The target was a YbaB/EbfC family nucleoid-associated protein from Nocardia.

Its sequence: MSAEMDALVANATAKLEALEAALYGLKQVRGQHTTEDGVVTVEVDSDGALVGLTLSEGVTSMAPTDVSQLIIWACRQASEDAGAQRSKVVATLNESFAPTPHSANGTVGGGPDSA

The starting minibinder: SPEELERRYDRELDRLRPLFSSPERGERVKSHYRRVFREVIRSDDSRGSREDIFRALLAAFRRAAEESR

Co-folded model of the target and the binder:
Amino acid sequence: MSAEMDALVANATAKLEALEAALYGLKQVRGQHTTEDGVVTVEVDSDGALVGLTLSEGVTSMAPTDVSQLIIWACRQASEDAGAQRSKVVATLNESFAPTPHSANGTVGGGPDSA
Amino acid sequence: SPEELERRYDRELDRLRPLFSSPERGERVKSHYRRVFREVIRSDDSRGSREDIFRALLAAFRRAAEESR
């Protein structure tokens, strides 16, 4: 009988859909950091690549080396923020893969609705 | 290479510099951003993001020029 195979396929399909949703969510993650004086604001994508950098007018009064170090530090902070956001997505995915008492919500589980 | 990317950045800064309301300010800000760009792209923390840094720092320079008007 293929009822067990149909349940396996349905469960696998649901897991794949949850994984695809999580992968999409991971791609939407952004990290951001604004330095203490508002001089540098950095935004990075989920891979840590810069997608935004804003420098205040006051940066031209700073030594260029100080500005570059501030940017590098801000990028590191923004990447850490993106990492924290990614961890939240992964935690949600892990909850979606957590065993449930009844995985077939009314169709094929321990109380199948049709079989 | 970083050197080629620096030359590209310098050309783009020169293209955008006339947007500044004052030529003297344009030259000062260009020199500043060129040096910042050089130091950032030569950092180990930037190795995988050099094109993105190029675009972001160029956009920042453009914004600075527009705000100066």

Every structure and binding effect described here was computed, and none was measured.

The first candidate, R25N, scored against the target, showed a predicted loss in affinity. In the parent, meaning the best design so far, Arg25 on helix 2 formed a salt bridge with the target's Glu57. The candidate could not be placed reliably, but a shorter, neutral asparagine presumably gave up that attraction. The starting design remained the parent.

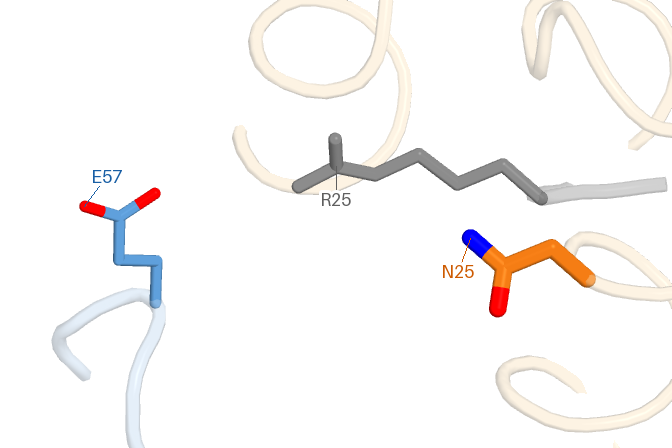
R25N beside target Glu57, with the old side chain in gray, the new one in orange and the target residue in blue. Here and below, any dashes link polar atoms that lie close in one sampled model; only those that persist from model to model count as bonds in the text.

For H32L+E39R, the predicted change in binding was a large decrease. On the binder's helix 2, His32 had hydrogen-bonded to the backbone of target Val59 and rested against Val59, Thr60, Pro64 and Val67. Binder Glu39 had hydrogen-bonded to the target's Thr65 and Ser68. With two replacements and no trustworthy model of the complex, neither could take the blame alone.

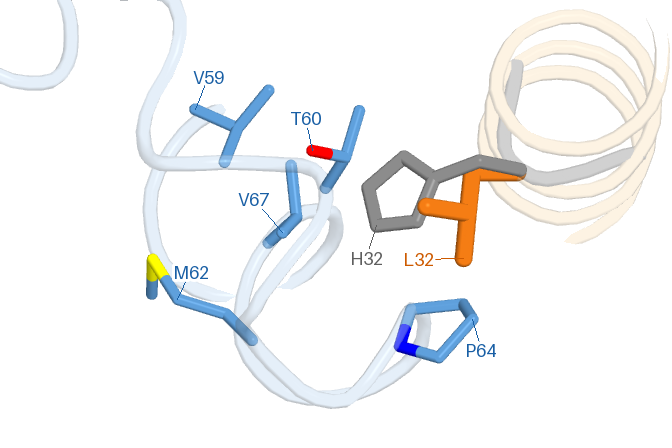
H32L, laid onto the parent's pose, with target Val59, Thr60, Met62, Pro64 and Val67.

Now, when it came to E39R alone, predicted binding got worse. Glutamate could accept hydrogen bonds from the hydroxyls of target Thr65 and Ser68, whereas arginine, a longer, positively charged donor, probably could not reproduce that arrangement. No dependable structure emerged, though the milder loss suggested that H32L had added to the damage in the pair.

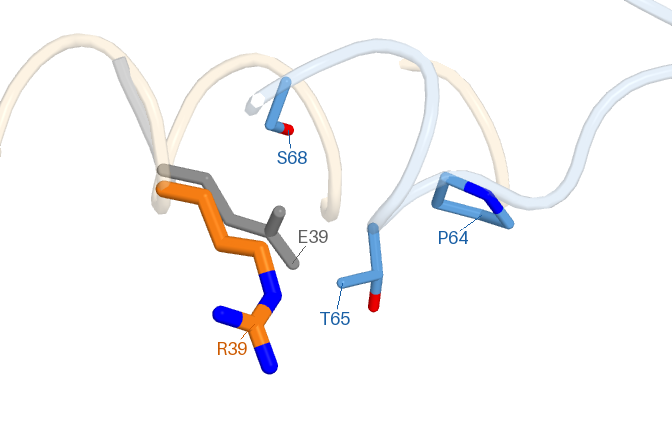
E39R with target Pro64, Thr65 and Ser68.

Candidate V36A came back with a large loss in computed affinity. The binder's Val36, between His32 and Glu39 on the same helical face, had nestled against target Pro64 and Val67. The new binding geometry was uncertain, but removing two methyl groups likely left this hydrophobic spot underfilled.

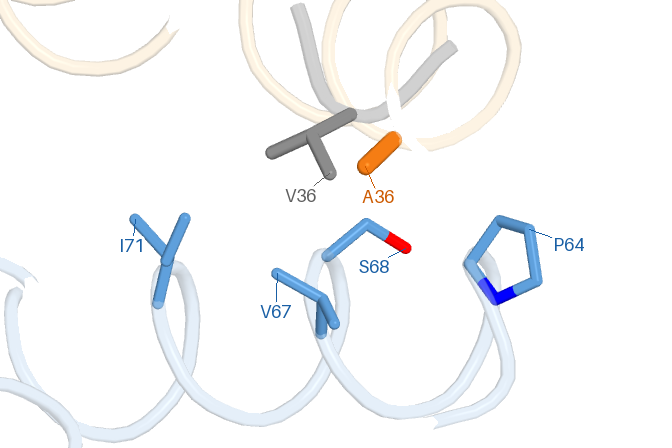
V36A with target Pro64, Val67, Ser68 and Ile71.

The modelled effect of H32L+E39A on binding was a decrease. Neither new side chain could make the parent's hydrogen bonds to target Val59, Thr65 and Ser68. The loss was smaller than with H32L+E39R, so alongside binder Leu32, alanine seemed less disruptive than arginine, although there was no reliable pose to show why.

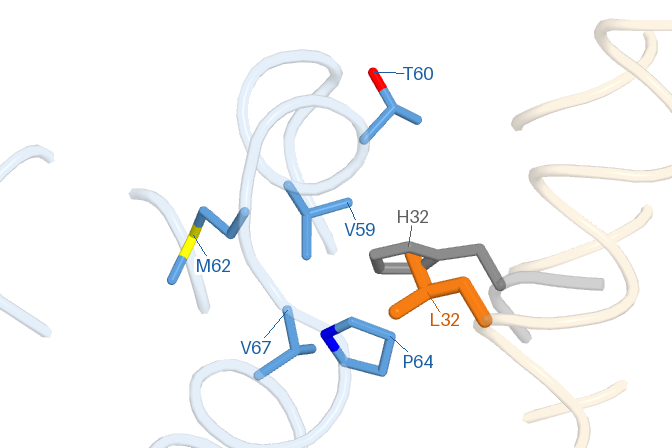
H32L with target Val59, Thr60, Met62, Pro64 and Val67.

With R25V, predicted binding got much worse. Like asparagine, valine had no charge to offer the target's Glu57. It is also hydrophobic and branched close to the backbone, which may have suited this helical position still less. Without a clear placement, that explanation for the steeper drop remained a guess.

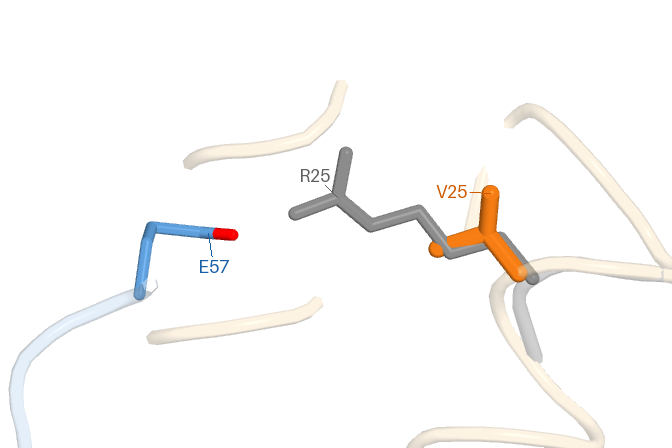
R25V, laid onto the parent's pose, beside target Glu57.

Candidate V36M, assessed against the target, lost predicted affinity. Methionine kept the binder position hydrophobic, but its long, flexible chain perhaps fitted target Pro64 and Val67 less neatly than compact valine. The modelling settled on no firm arrangement, yet extra bulk here cost less than trimming to alanine had.

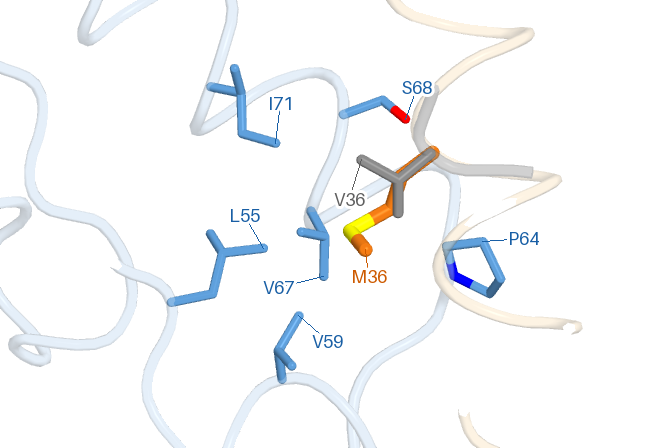
V36M with target Leu55, Val59, Pro64, Val67, Ser68 and Ile71.

For E67Y, the computed change in binding was essentially none. The binder's Glu67, on helix 3, had sat near another negative charge, the target's Glu57. Tyrosine removed that pairing but only grazed the target glutamate, so relieving the repulsion this way was apparently not enough. The starting design was still the parent.

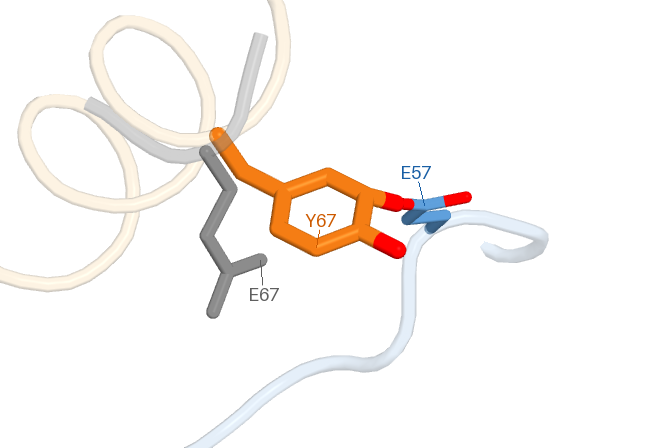
E67Y beside target Glu57.

Now, when it came to R47G+E67R, predicted binding got better, and this candidate became the parent. Binder Arg67 lay against target Glu57 and formed a salt bridge, turning a repulsion into an attraction. In the binder's loop, Arg47 had made no consistent contact, and Gly47 just brushed target Gly48. The salt bridge looked the likelier contributor, but neither replacement was tested alone.

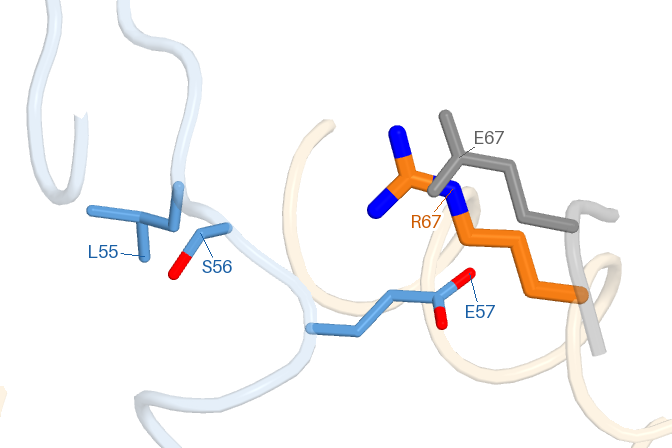
E67R with target Leu55, Ser56 and Glu57.

Candidate H32R+S46T showed a large predicted loss in affinity against that new parent. Binder His32 had been hydrogen-bonding to the backbone of target Val59 and leaning on Thr60 and Pro64, while Ser46, in the binder's loop, scarcely reached target Cys75. Losing the histidine ring was the more plausible cause, though the paired replacements and an unresolved pose left that open.

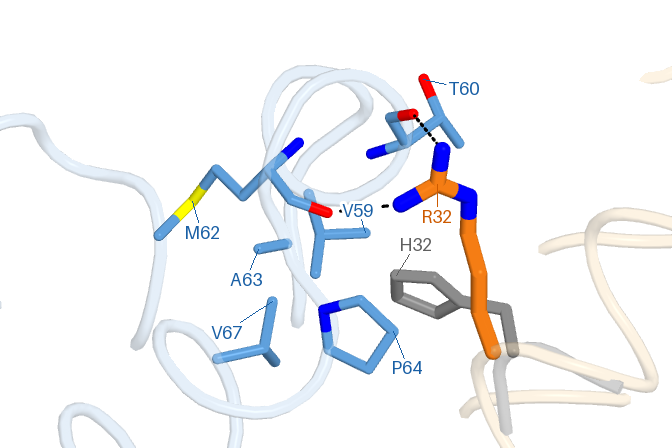
H32R with target Val59, Thr60, Met62, Ala63, Pro64 and Val67.

The expected change in binding for S43W+G47D was a steep decrease. Both positions lay in the binder's loop, where Ser43 had rested on target Ile72 and Gly47 had skimmed target Gly48. Tryptophan may have been too bulky, or aspartate may have brought an unwelcome charge or restricted the loop. No credible structure was available to separate these possibilities.

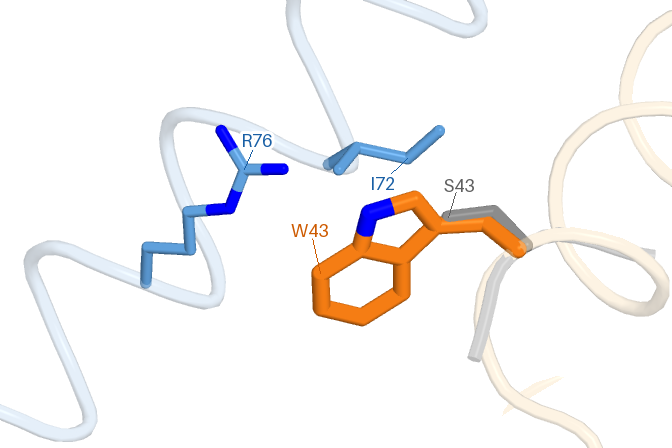
S43W, laid onto the parent's pose, with target Ile72 and Arg76.

As for V36S, modelled binding got far worse. The parent's Val36 had been tucked against target Pro64, Val67 and Ser68. The candidate's placement was unclear, but a small, polar serine would be a poor cover for that largely nonpolar patch. Together with alanine and methionine, it suggested a need for a hydrophobic group of about valine's size.

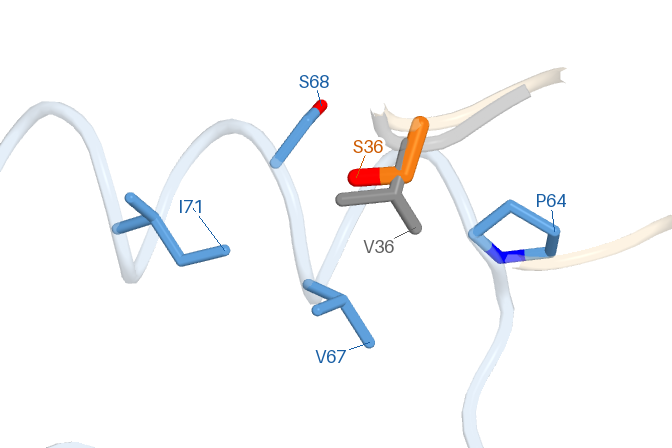
V36S, laid onto the parent's pose, with target Pro64, Val67, Ser68 and Ile71.

Candidate Y33N, scored against the target, gave a large loss in predicted affinity. Tyr33, on the binder's helix 2, had made only glancing contact with target Leu55, Val59 and Thr60, and the candidate yielded no convincing complex. Those contacts did not explain so large an effect; perhaps the ring also supported the binder's own fold.

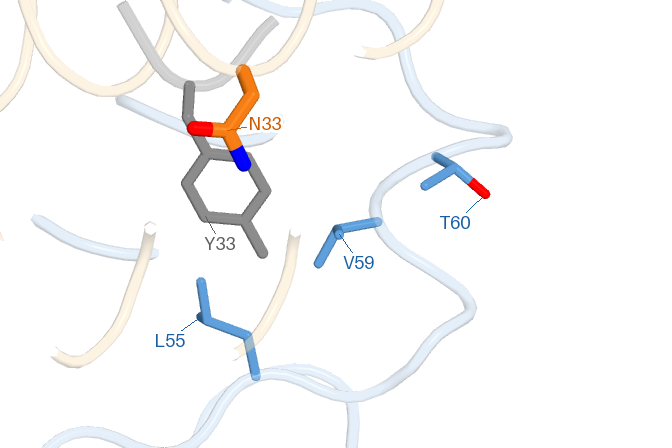
Y33N with target Leu55, Val59 and Thr60.

For R63Q, the predicted change in binding was an increase. On the binder's helix 3, Arg63 had lightly touched target Leu53, and glutamine lightly touched both Leu53 and Thr54. Elsewhere, binder Ala56 gained packing against target Leu50, and binder Arg67 gained a hydrogen bond to the backbone of target Leu55. The smaller, neutral side chain may have let the helix settle better. R63Q joined R47G+E67R in the parent.

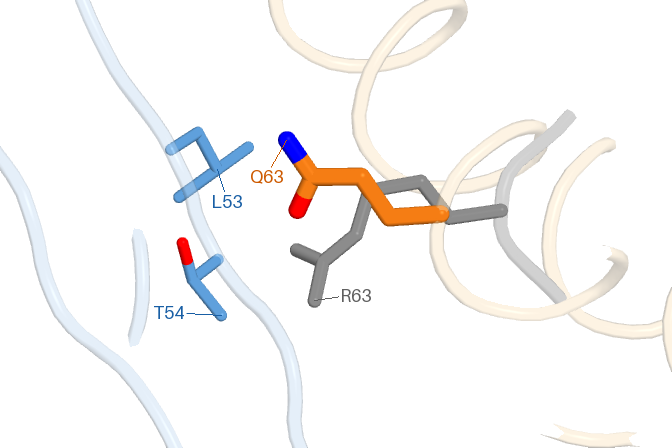
R63Q with target Leu53 and Thr54.

Now, with L57F, computed binding got better. Leu57, also on the binder's helix 3, had contacted target Leu53, and the larger phenylalanine reached both Leu53 and Ile71. Binder Gln63 gained a hydrogen bond to target Thr54, while binder Val29, Ser43 and Ala56 lost packing against target Thr60, Ile72 and Leu53, respectively. The gains apparently outweighed those losses, and L57F was carried forward.

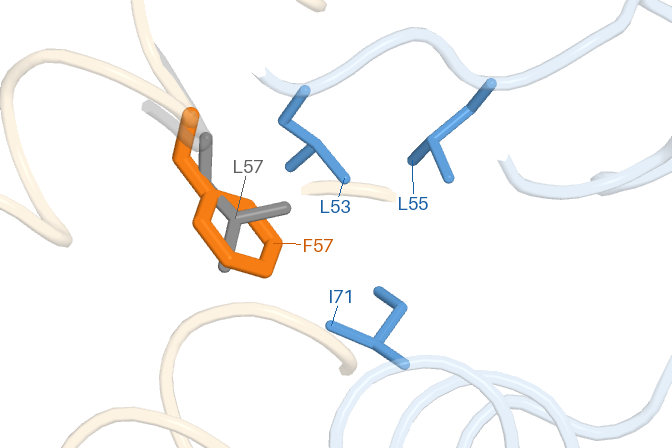
L57F with target Leu53, Leu55 and Ile71.

Candidate S43N+G47S showed about the same predicted affinity as the parent. In the binder's loop, Ser43 had by then only grazed target Ile72, and Gly47 had no regular partner. Asn43 packed against that isoleucine, while Ser47 hydrogen-bonded to the backbone of target Gly48 and met target Cys75. The cost of ordering a loop or shedding water may have offset these contacts. The parent was kept.

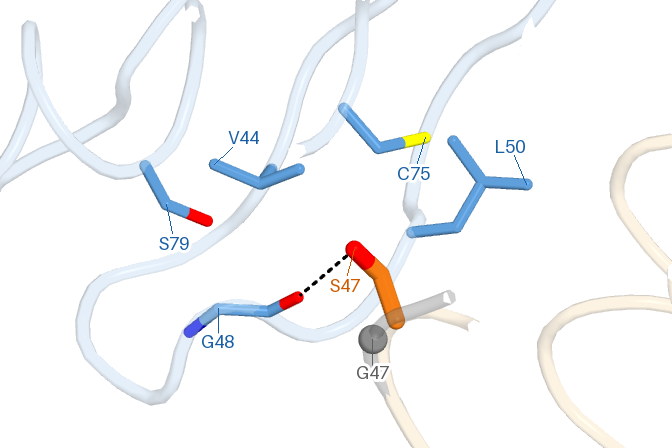
G47S with target Val44, Gly48, Leu50, Cys75 and Ser79.

The modelled change in binding for H32Y+V36M was a decrease, so the parent stood. Binder Tyr32 kept histidine's hydrogen bonds to the target backbone at Val59 and Met62, and extended its packing to Met62 and Ala63. Binder Met36 kept target Pro64 and Val67, reached Leu55, and swapped packing on Ser68 for a backbone hydrogen bond. Binder Ser43 regained packing on target Ile72, but binder Gln63 lost its bond to target Thr54. The larger side chains may have shifted the fit, consistent with the earlier loss for V36M alone.

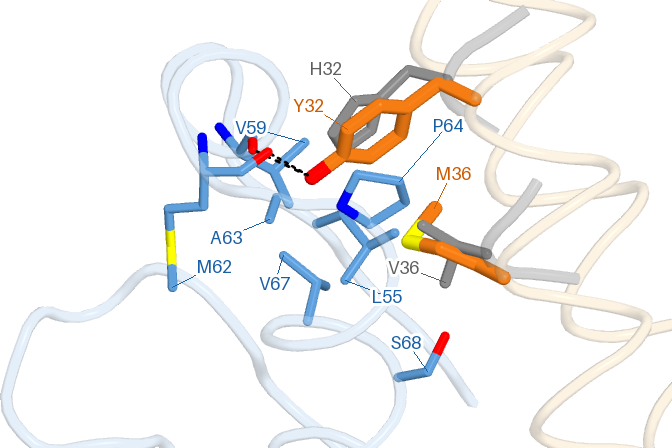
H32Y+V36M with target Leu55, Val59, Met62, Ala63, Pro64, Val67 and Ser68.

The best design overall therefore carried R47G+L57F+R63Q+E67R. It was predicted to bind far better than the start, and its interface was modelled with confidence.

Its sequence: SPEELERRYDRELDRLRPLFSSPERGERVKSHYRRVFREVIRSDDSGGSREDIFRAFLAAFRQAAERSR

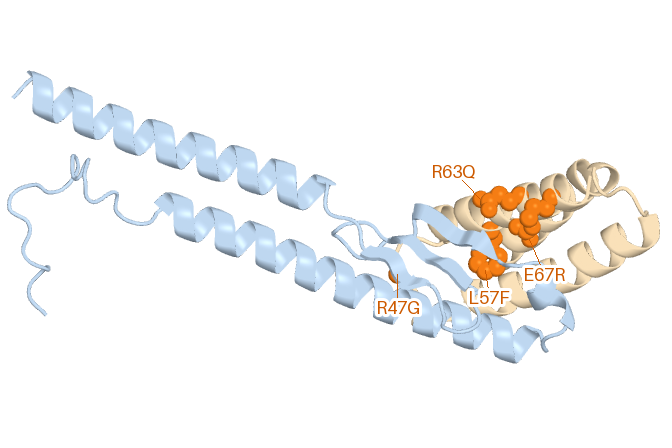
The whole final complex, with the target in pale blue, the binder in pale orange and the side chains that differ from the start as orange spheres.

So what did this target want? On the binder's helix 2, the predictions favored histidine at 32, bonding to the target backbone at Val59 and Met62; a compact, hydrophobic valine at 36, against target Pro64 and Val67; and glutamate at 39, bonding to target Thr65 and Ser68. They also favored keeping the binder's aromatic Tyr33, beside target Leu55 and Val59, and its Arg25, although that residue's initial salt bridge was not among the final contacts.

On helix 3, they favored phenylalanine at 57, spanning target Leu53 and Ile71, and a neutral, polar glutamine at 63, facing target Thr54. Arginine at 67, which arrived together with glycine at 47 in the loop, complemented the charge of target Glu57.

The predictions argued against shrinking or lengthening binder Val36, reversing the charge at 39, neutralizing Arg25 or trading Tyr33 for a small polar residue. Every candidate that replaced His32 also fared worse, though each carried a second replacement. Extra contacts, whether from the loop or from bulkier side chains on helix 2, did not in themselves improve predicted binding.